# A minibinder on the surface of YbeY

The binder covers a surface of the cyanobacterial endoribonuclease YbeY that runs from a helix bearing an exposed phenylalanine, across strands rich in acidic residues, to a loop and short helix with hydrophobic side chains. It is a helical minibinder of 84 residues, with helix 1 lying across this surface and helices 2 and 3 reaching its edges.

Target sequence: MEGFLDLYLELNVPSPVEEATWHRWFEVWLRELGVTDPCELSLCLTSDEHIRQLNREFRHIDAPTDVLAFAAEETSTPVELQKITGVRLLGDIVISVPTACAQAKAQGQRLSRELAWLASHGLLHLLGWDHPDELSLQRMLQQQHHLLAAIQEDLEVTHGQQP

Starting binder sequence: HEVLTADDYGAALYLLYKALNRYYRQYGKFLEAYRRTGDQVYLDKAEAVRALIEETEAEIAAVMAANPDIPTERFEQFKPKNRF

All structures and effects on binding described here are computed, not measured. Each variant is built on and compared with the parent sequence, meaning the best design up to that point.

## The edges of the interface and the surface beyond

Predicted binding to the target under K29W is severely impaired. In the parent, binder Lys29 on helix 1 forms a salt bridge with target Asp6 and a hydrogen bond to target Tyr8. Tryptophan finds no lasting partner, and the binder shifts on the target. The lost polar contacts, the bulky indole or both could be responsible. Lys29 stays.

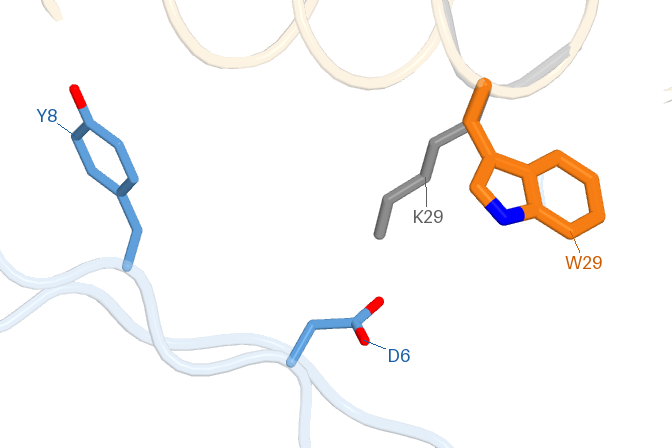
K29W beside target Asp6 and Tyr8, with the old side chain in gray, the new one in orange and target residues in blue. In every panel, a dashed line is a polar contact in that particular model; a bond that most other predictions lack is treated as absent in the text.

R74A leaves the modelled complex about as stable as before. Binder Arg74, on helix 3, rests against target Gln53 and pairs with Glu57, but also lies near the positive charge of target Arg56. Alanine gives all of this up, and binder Lys18 loses its hydrogen bond to target Ser42. Removing an attraction and a repulsion together may roughly cancel out. The substitution is not kept.

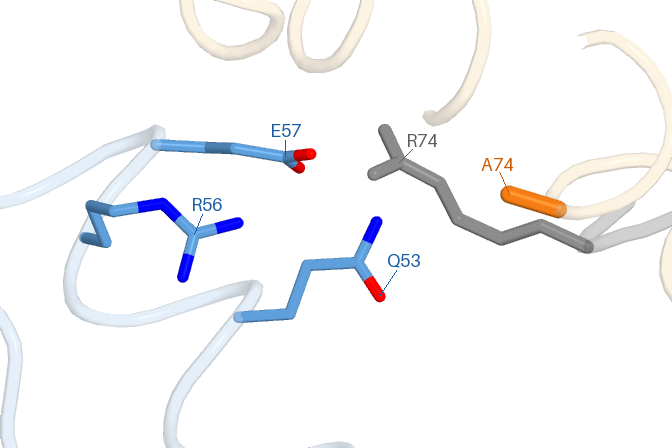
R74A with target Gln53, Arg56 and Glu57.

With A65E, the binder is predicted to hold the target about as firmly. Neither alanine nor glutamate at this helix 2 position makes a persistent target contact. The hydrogen bond from binder Lys18 to target Ser42 again disappears without evident cost, and the parent sequence stands.

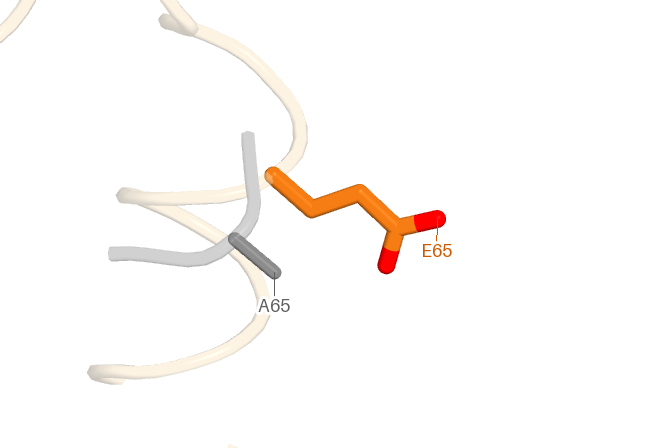
A65E on the binder, with no target residue near enough to draw.

## Helix 1 across the acidic strands and target Phe58

Put simply, Q26H is expected to make the binder stick more tightly. Binder Gln26 lies against target Leu81 and Thr85. Histidine keeps that packing and also reaches target Glu40, touching it and forming a hydrogen bond. Binder Arg22 and Arg25 lose their salt bridges to Glu40 in the exchange. The imidazole ring plausibly suits this boundary because it offers a flat face to the hydrophobic side and a hydrogen bond donor to the acidic side. Q26H joins the parent sequence.

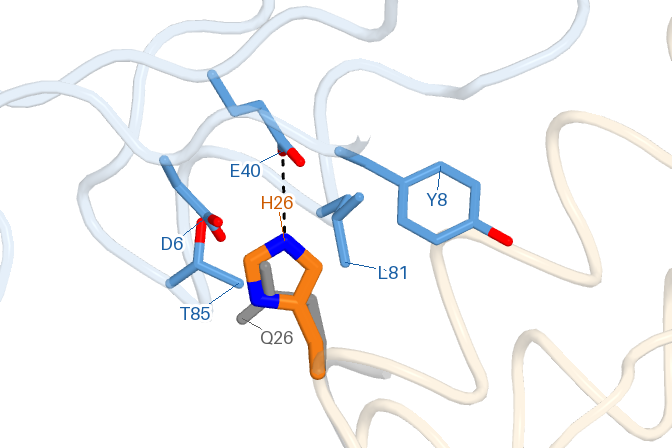
Q26H among target Asp6, Tyr8, Glu40, Leu81 and Thr85.

The R22V variant is predicted to be a far weaker binder than its parent. Binder Arg22 stretches along target Glu40, Leu81 and Leu89, donates a hydrogen bond to Thr77 and forms a salt bridge with Asp92. Valine reaches only Leu89. The binder shifts, breaking the salt bridges from its Asp7 to target Arg56 and from its Lys18 to target Glu10, although binder Arg25 pairs with target Glu40 again. A short, neutral side chain seems unable to span this site, and Arg22 stays.

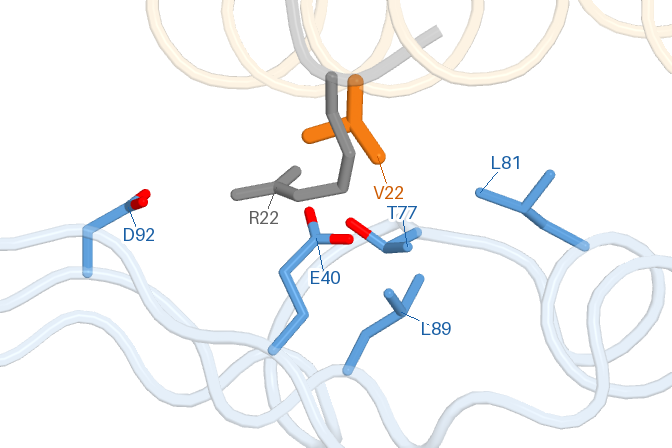
R22V with target Glu40, Thr77, Leu81, Leu89 and Asp92.

The computed interaction between the target and the A11N variant suffers. Binder Ala11 sits against target Phe58, and asparagine keeps that contact while adding one with target Glu57. A polar amide may be a poorer neighbor for the aromatic ring than a small methyl group, even though it touches more of the target. Ala11 is retained.

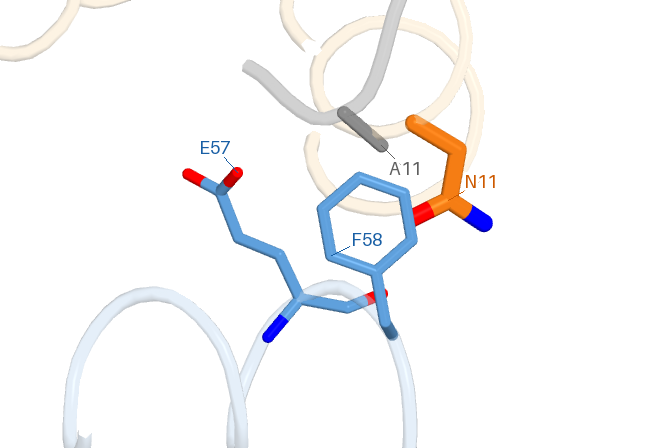
A11N next to target Glu57 and Phe58.

Under R25Q, predicted binding is greatly impaired. Binder Arg25 leans on target Tyr8, whereas glutamine holds no stable contact. Elsewhere, binder Arg74 is no longer close to target Arg56, which brings no rescue. Arginine can lay its charged, planar end against an aromatic ring and also complements the acidic strands, so either loss may contribute. The parent keeps Arg25.

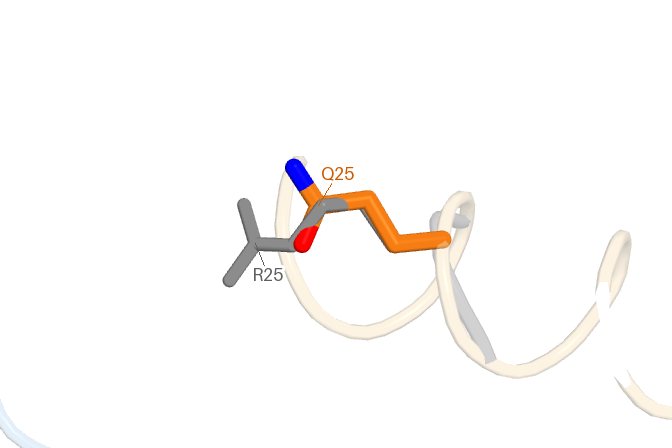
R25Q, with the old binder laid onto the new pose and no target residue near enough to draw.

## Around target Ile84 and along helix 2

V49A destabilizes the modelled complex. Binder Val49 on helix 2 packs against target Ile84, which alanine only grazes. Binder Leu52 gains contacts with target Glu80 and Ile84, but the hydrogen bonds from binder Arg22 to target Thr77 and from binder Lys45 to the Ile84 backbone vanish, as does the contact of binder Tyr23 with target Pro78. The bulk of valine probably helps seat this whole stretch of the target, and it stays.

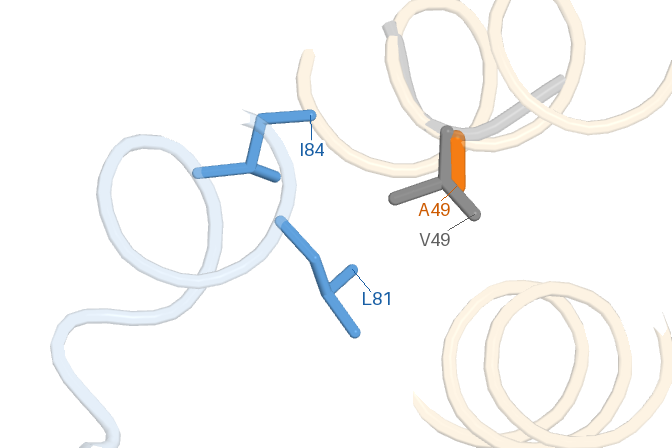
V49A near target Leu81 and Ile84.

With F30W, the binder is predicted to hold the target less firmly. Phenylalanine and tryptophan at this helix 1 position both meet target Ile84 and Thr85, and the only loss is the distant contact of binder Arg74 with target Gln53. The contacts do not clearly explain the result, though the larger ring may fit less comfortably. Phe30 remains.

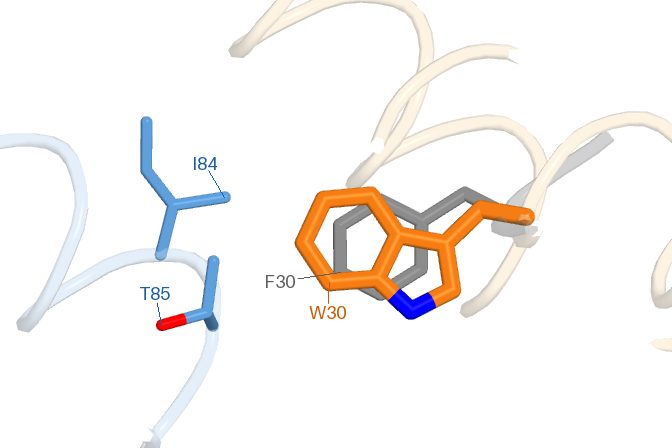
F30W with target Ile84 and Thr85.

In short, A58E is expected to leave the binder sticking much as before. Binder position 58, on helix 2, has no steady contact with the target as either alanine or glutamate, so the added charge presumably has little to act on. It is not carried forward.

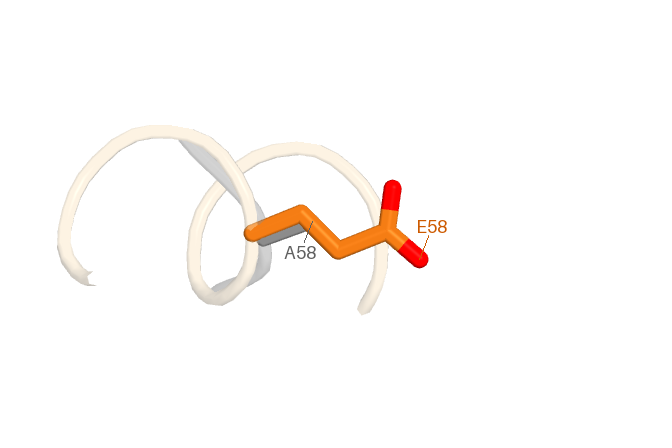
A58E on the binder, with no target residue within drawing range.

## Contacts with the target's loop and short helix

The L15Y variant is a weaker predicted binder than the parent sequence. Binder Leu15 on helix 1 touches target Phe58, and tyrosine does the same while extending to target Thr75. However, binder Lys18 and Arg22 lose their hydrogen bonds to target Ser42 and Thr77, respectively, and binder Asp7 leaves target Glu57. The longer side chain may disturb how its neighbors sit. Leu15 is kept.

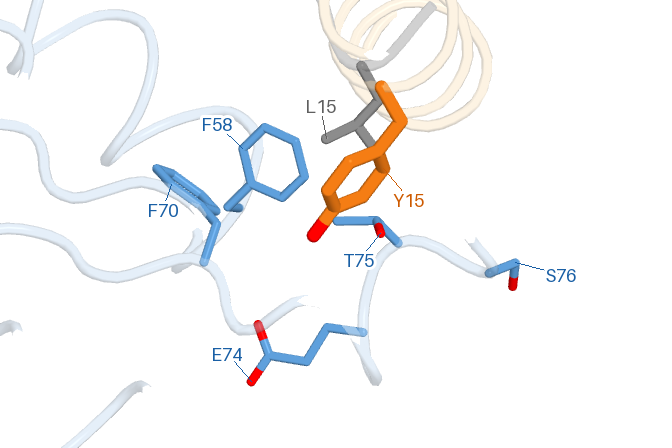
L15Y among target Phe58, Phe70, Glu74, Thr75 and Ser76.

The computed interaction with the target is essentially unaffected by K45L. Binder Lys45 on helix 2 lies against target Ile84 and donates a hydrogen bond to its backbone, while leucine keeps only the packing. Binder Arg74 and Phe78 also stop packing against target Gln53 and His50. Nonpolar contact appears sufficient at position 45, but with no gain the parent retains lysine.

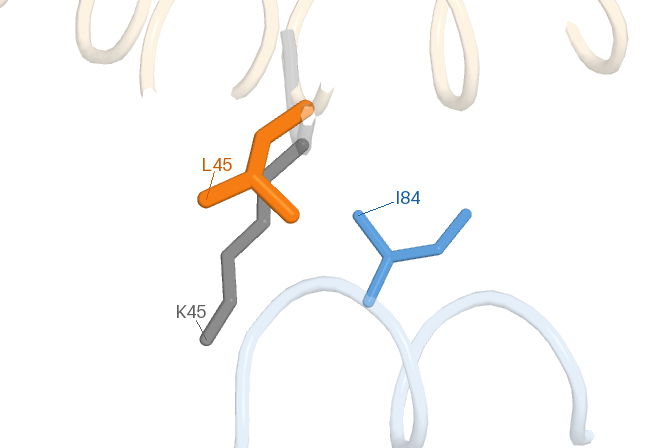
K45L beside target Ile84.

## The site around target Asp92

Predicted binding under R22M is strongly impaired. Methionine reaches target Thr77, Leu81 and Leu89, reproducing much of the packing of binder Arg22, but loses the hydrogen bond to target Thr77 and the salt bridge to Asp92. Binder Asp7 loses its salt bridge to target Arg56 and its contact with Glu57, while binder Arg25 regains target Glu40. Length and hydrophobicity alone appear insufficient, and the variant is set aside.

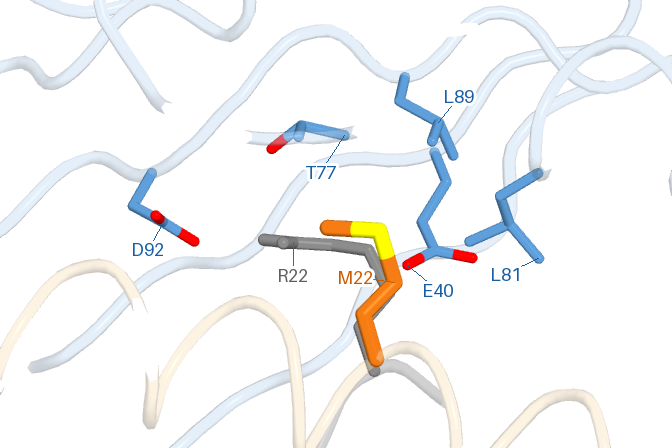
R22M with target Glu40, Thr77, Leu81, Leu89 and Asp92.

R22H greatly destabilizes the modelled complex. Histidine touches target Leu89 and hydrogen bonds to Asp92, but lacks arginine's salt bridge and its contacts with target Glu40, Thr77 and Leu81. The binder repositions: among other changes, its Tyr23 now bonds to target Thr77 and its Asp7 loses the salt bridge to target Arg56. Taken with valine and methionine, this suggests that the site needs reach and positive charge together. Arg22 stays.

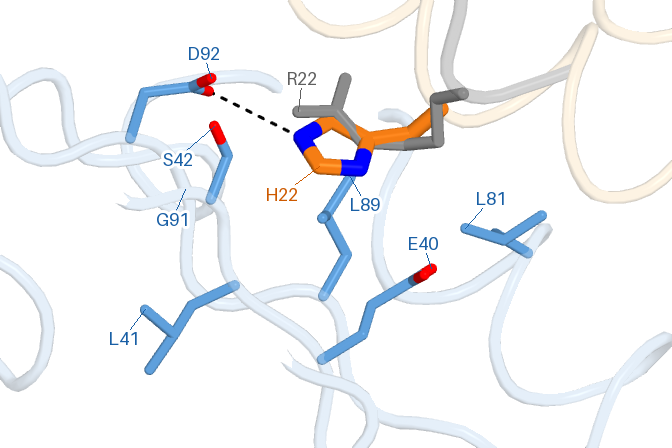
R22H with nearby target residues, including Glu40, Ser42, Leu81, Leu89 and Asp92.

## The rims near target His50 and Asp6

With G10Y, the binder is predicted to hold the target about as firmly as before. Binder Gly10 on helix 1 scarcely reaches target Glu57, while tyrosine lies against both Gln53 and Glu57. Binder Ala19 gains contact with target Ser76, but binder Tyr14, Arg74 and Phe78 lose their packing with target Phe70, Gln53 and His50, respectively. The gains and losses may balance, and glycine is retained.

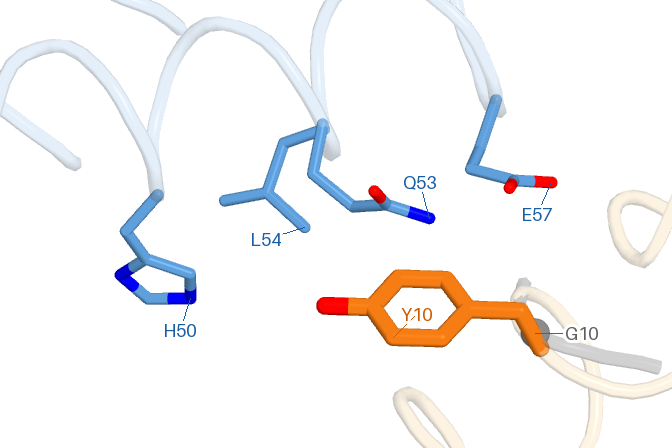
G10Y with target His50, Gln53, Leu54 and Glu57.

Put simply, K29F is expected to leave the binder sticking about as tightly. Phenylalanine gives up the salt bridge from binder Lys29 to target Asp6 and makes no lasting contact of its own. Binder Phe30 and Arg74 also lose packing with target Ile84 and Gln53. The salt bridge thus looks dispensable here, which points toward tryptophan's size and the shifted binder as the trouble with K29W. That inference is tentative, since the earlier parent had Gln26 and a hydrogen bond from Lys29 to target Tyr8. Lysine stays.

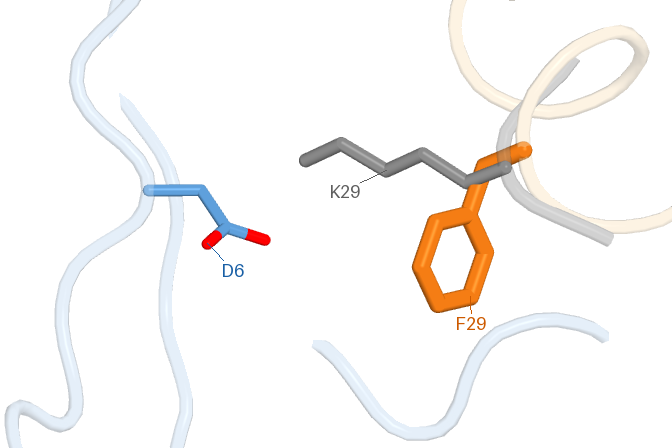
K29F beside target Asp6.

The F78Y variant is a stronger predicted binder than the parent sequence. Binder Phe78 on helix 3 rests on target His50. Tyrosine preserves that contact and adds a hydrogen bond to the same histidine, with no loss elsewhere. The hydroxyl probably helps by adding a polar interaction to a ring that already fits. F78Y is carried forward.

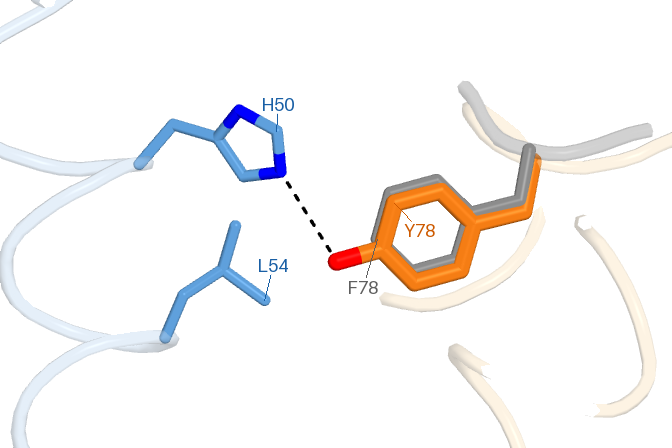
F78Y with target His50 and Leu54.

## The interface as a whole

The best design is Q26H+F78Y, which is predicted to bind far better than the starting sequence and has a confidently modelled interface.

Final binder sequence: HEVLTADDYGAALYLLYKALNRYYRHYGKFLEAYRRTGDQVYLDKAEAVRALIEETEAEIAAVMAANPDIPTERFEQYKPKNRF

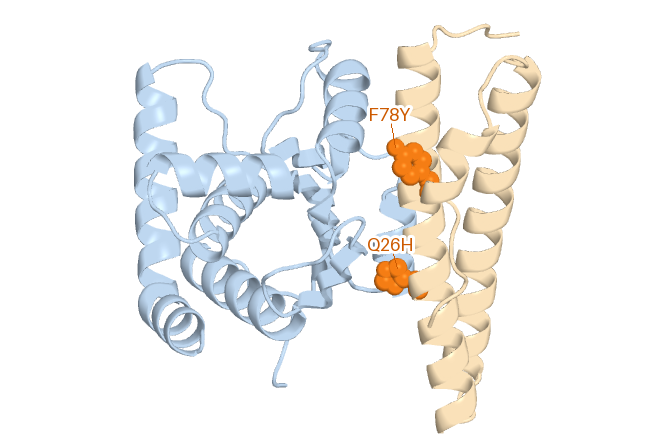
The final complex, with the target in pale blue, the binder in pale orange and the Q26H+F78Y side chains as orange spheres.

The predictions favor long, positive side chains on helix 1 facing the target's acidic strands, above all binder Arg22 at target Asp92 and binder Arg25 at target Tyr8. They also favor rings that both pack and hydrogen bond, with binder His26 at target Glu40 and binder Tyr78 at target His50. The hydrophobic patches appear to want closely matched sizes: binder Ala11 and Leu15 against target Phe58, and binder Phe30 and Val49 against target Ile84.

Binder positions 10, 45, 58, 65 and 74 tolerate the substitutions tried without benefiting, and position 29 accepts phenylalanine. The predictions argue against trading Arg22 or Arg25 for shorter, neutral residues, placing tryptophan at 29 or 30, enlarging Leu15 to tyrosine, putting an amide at 11, or trimming Val49 to alanine.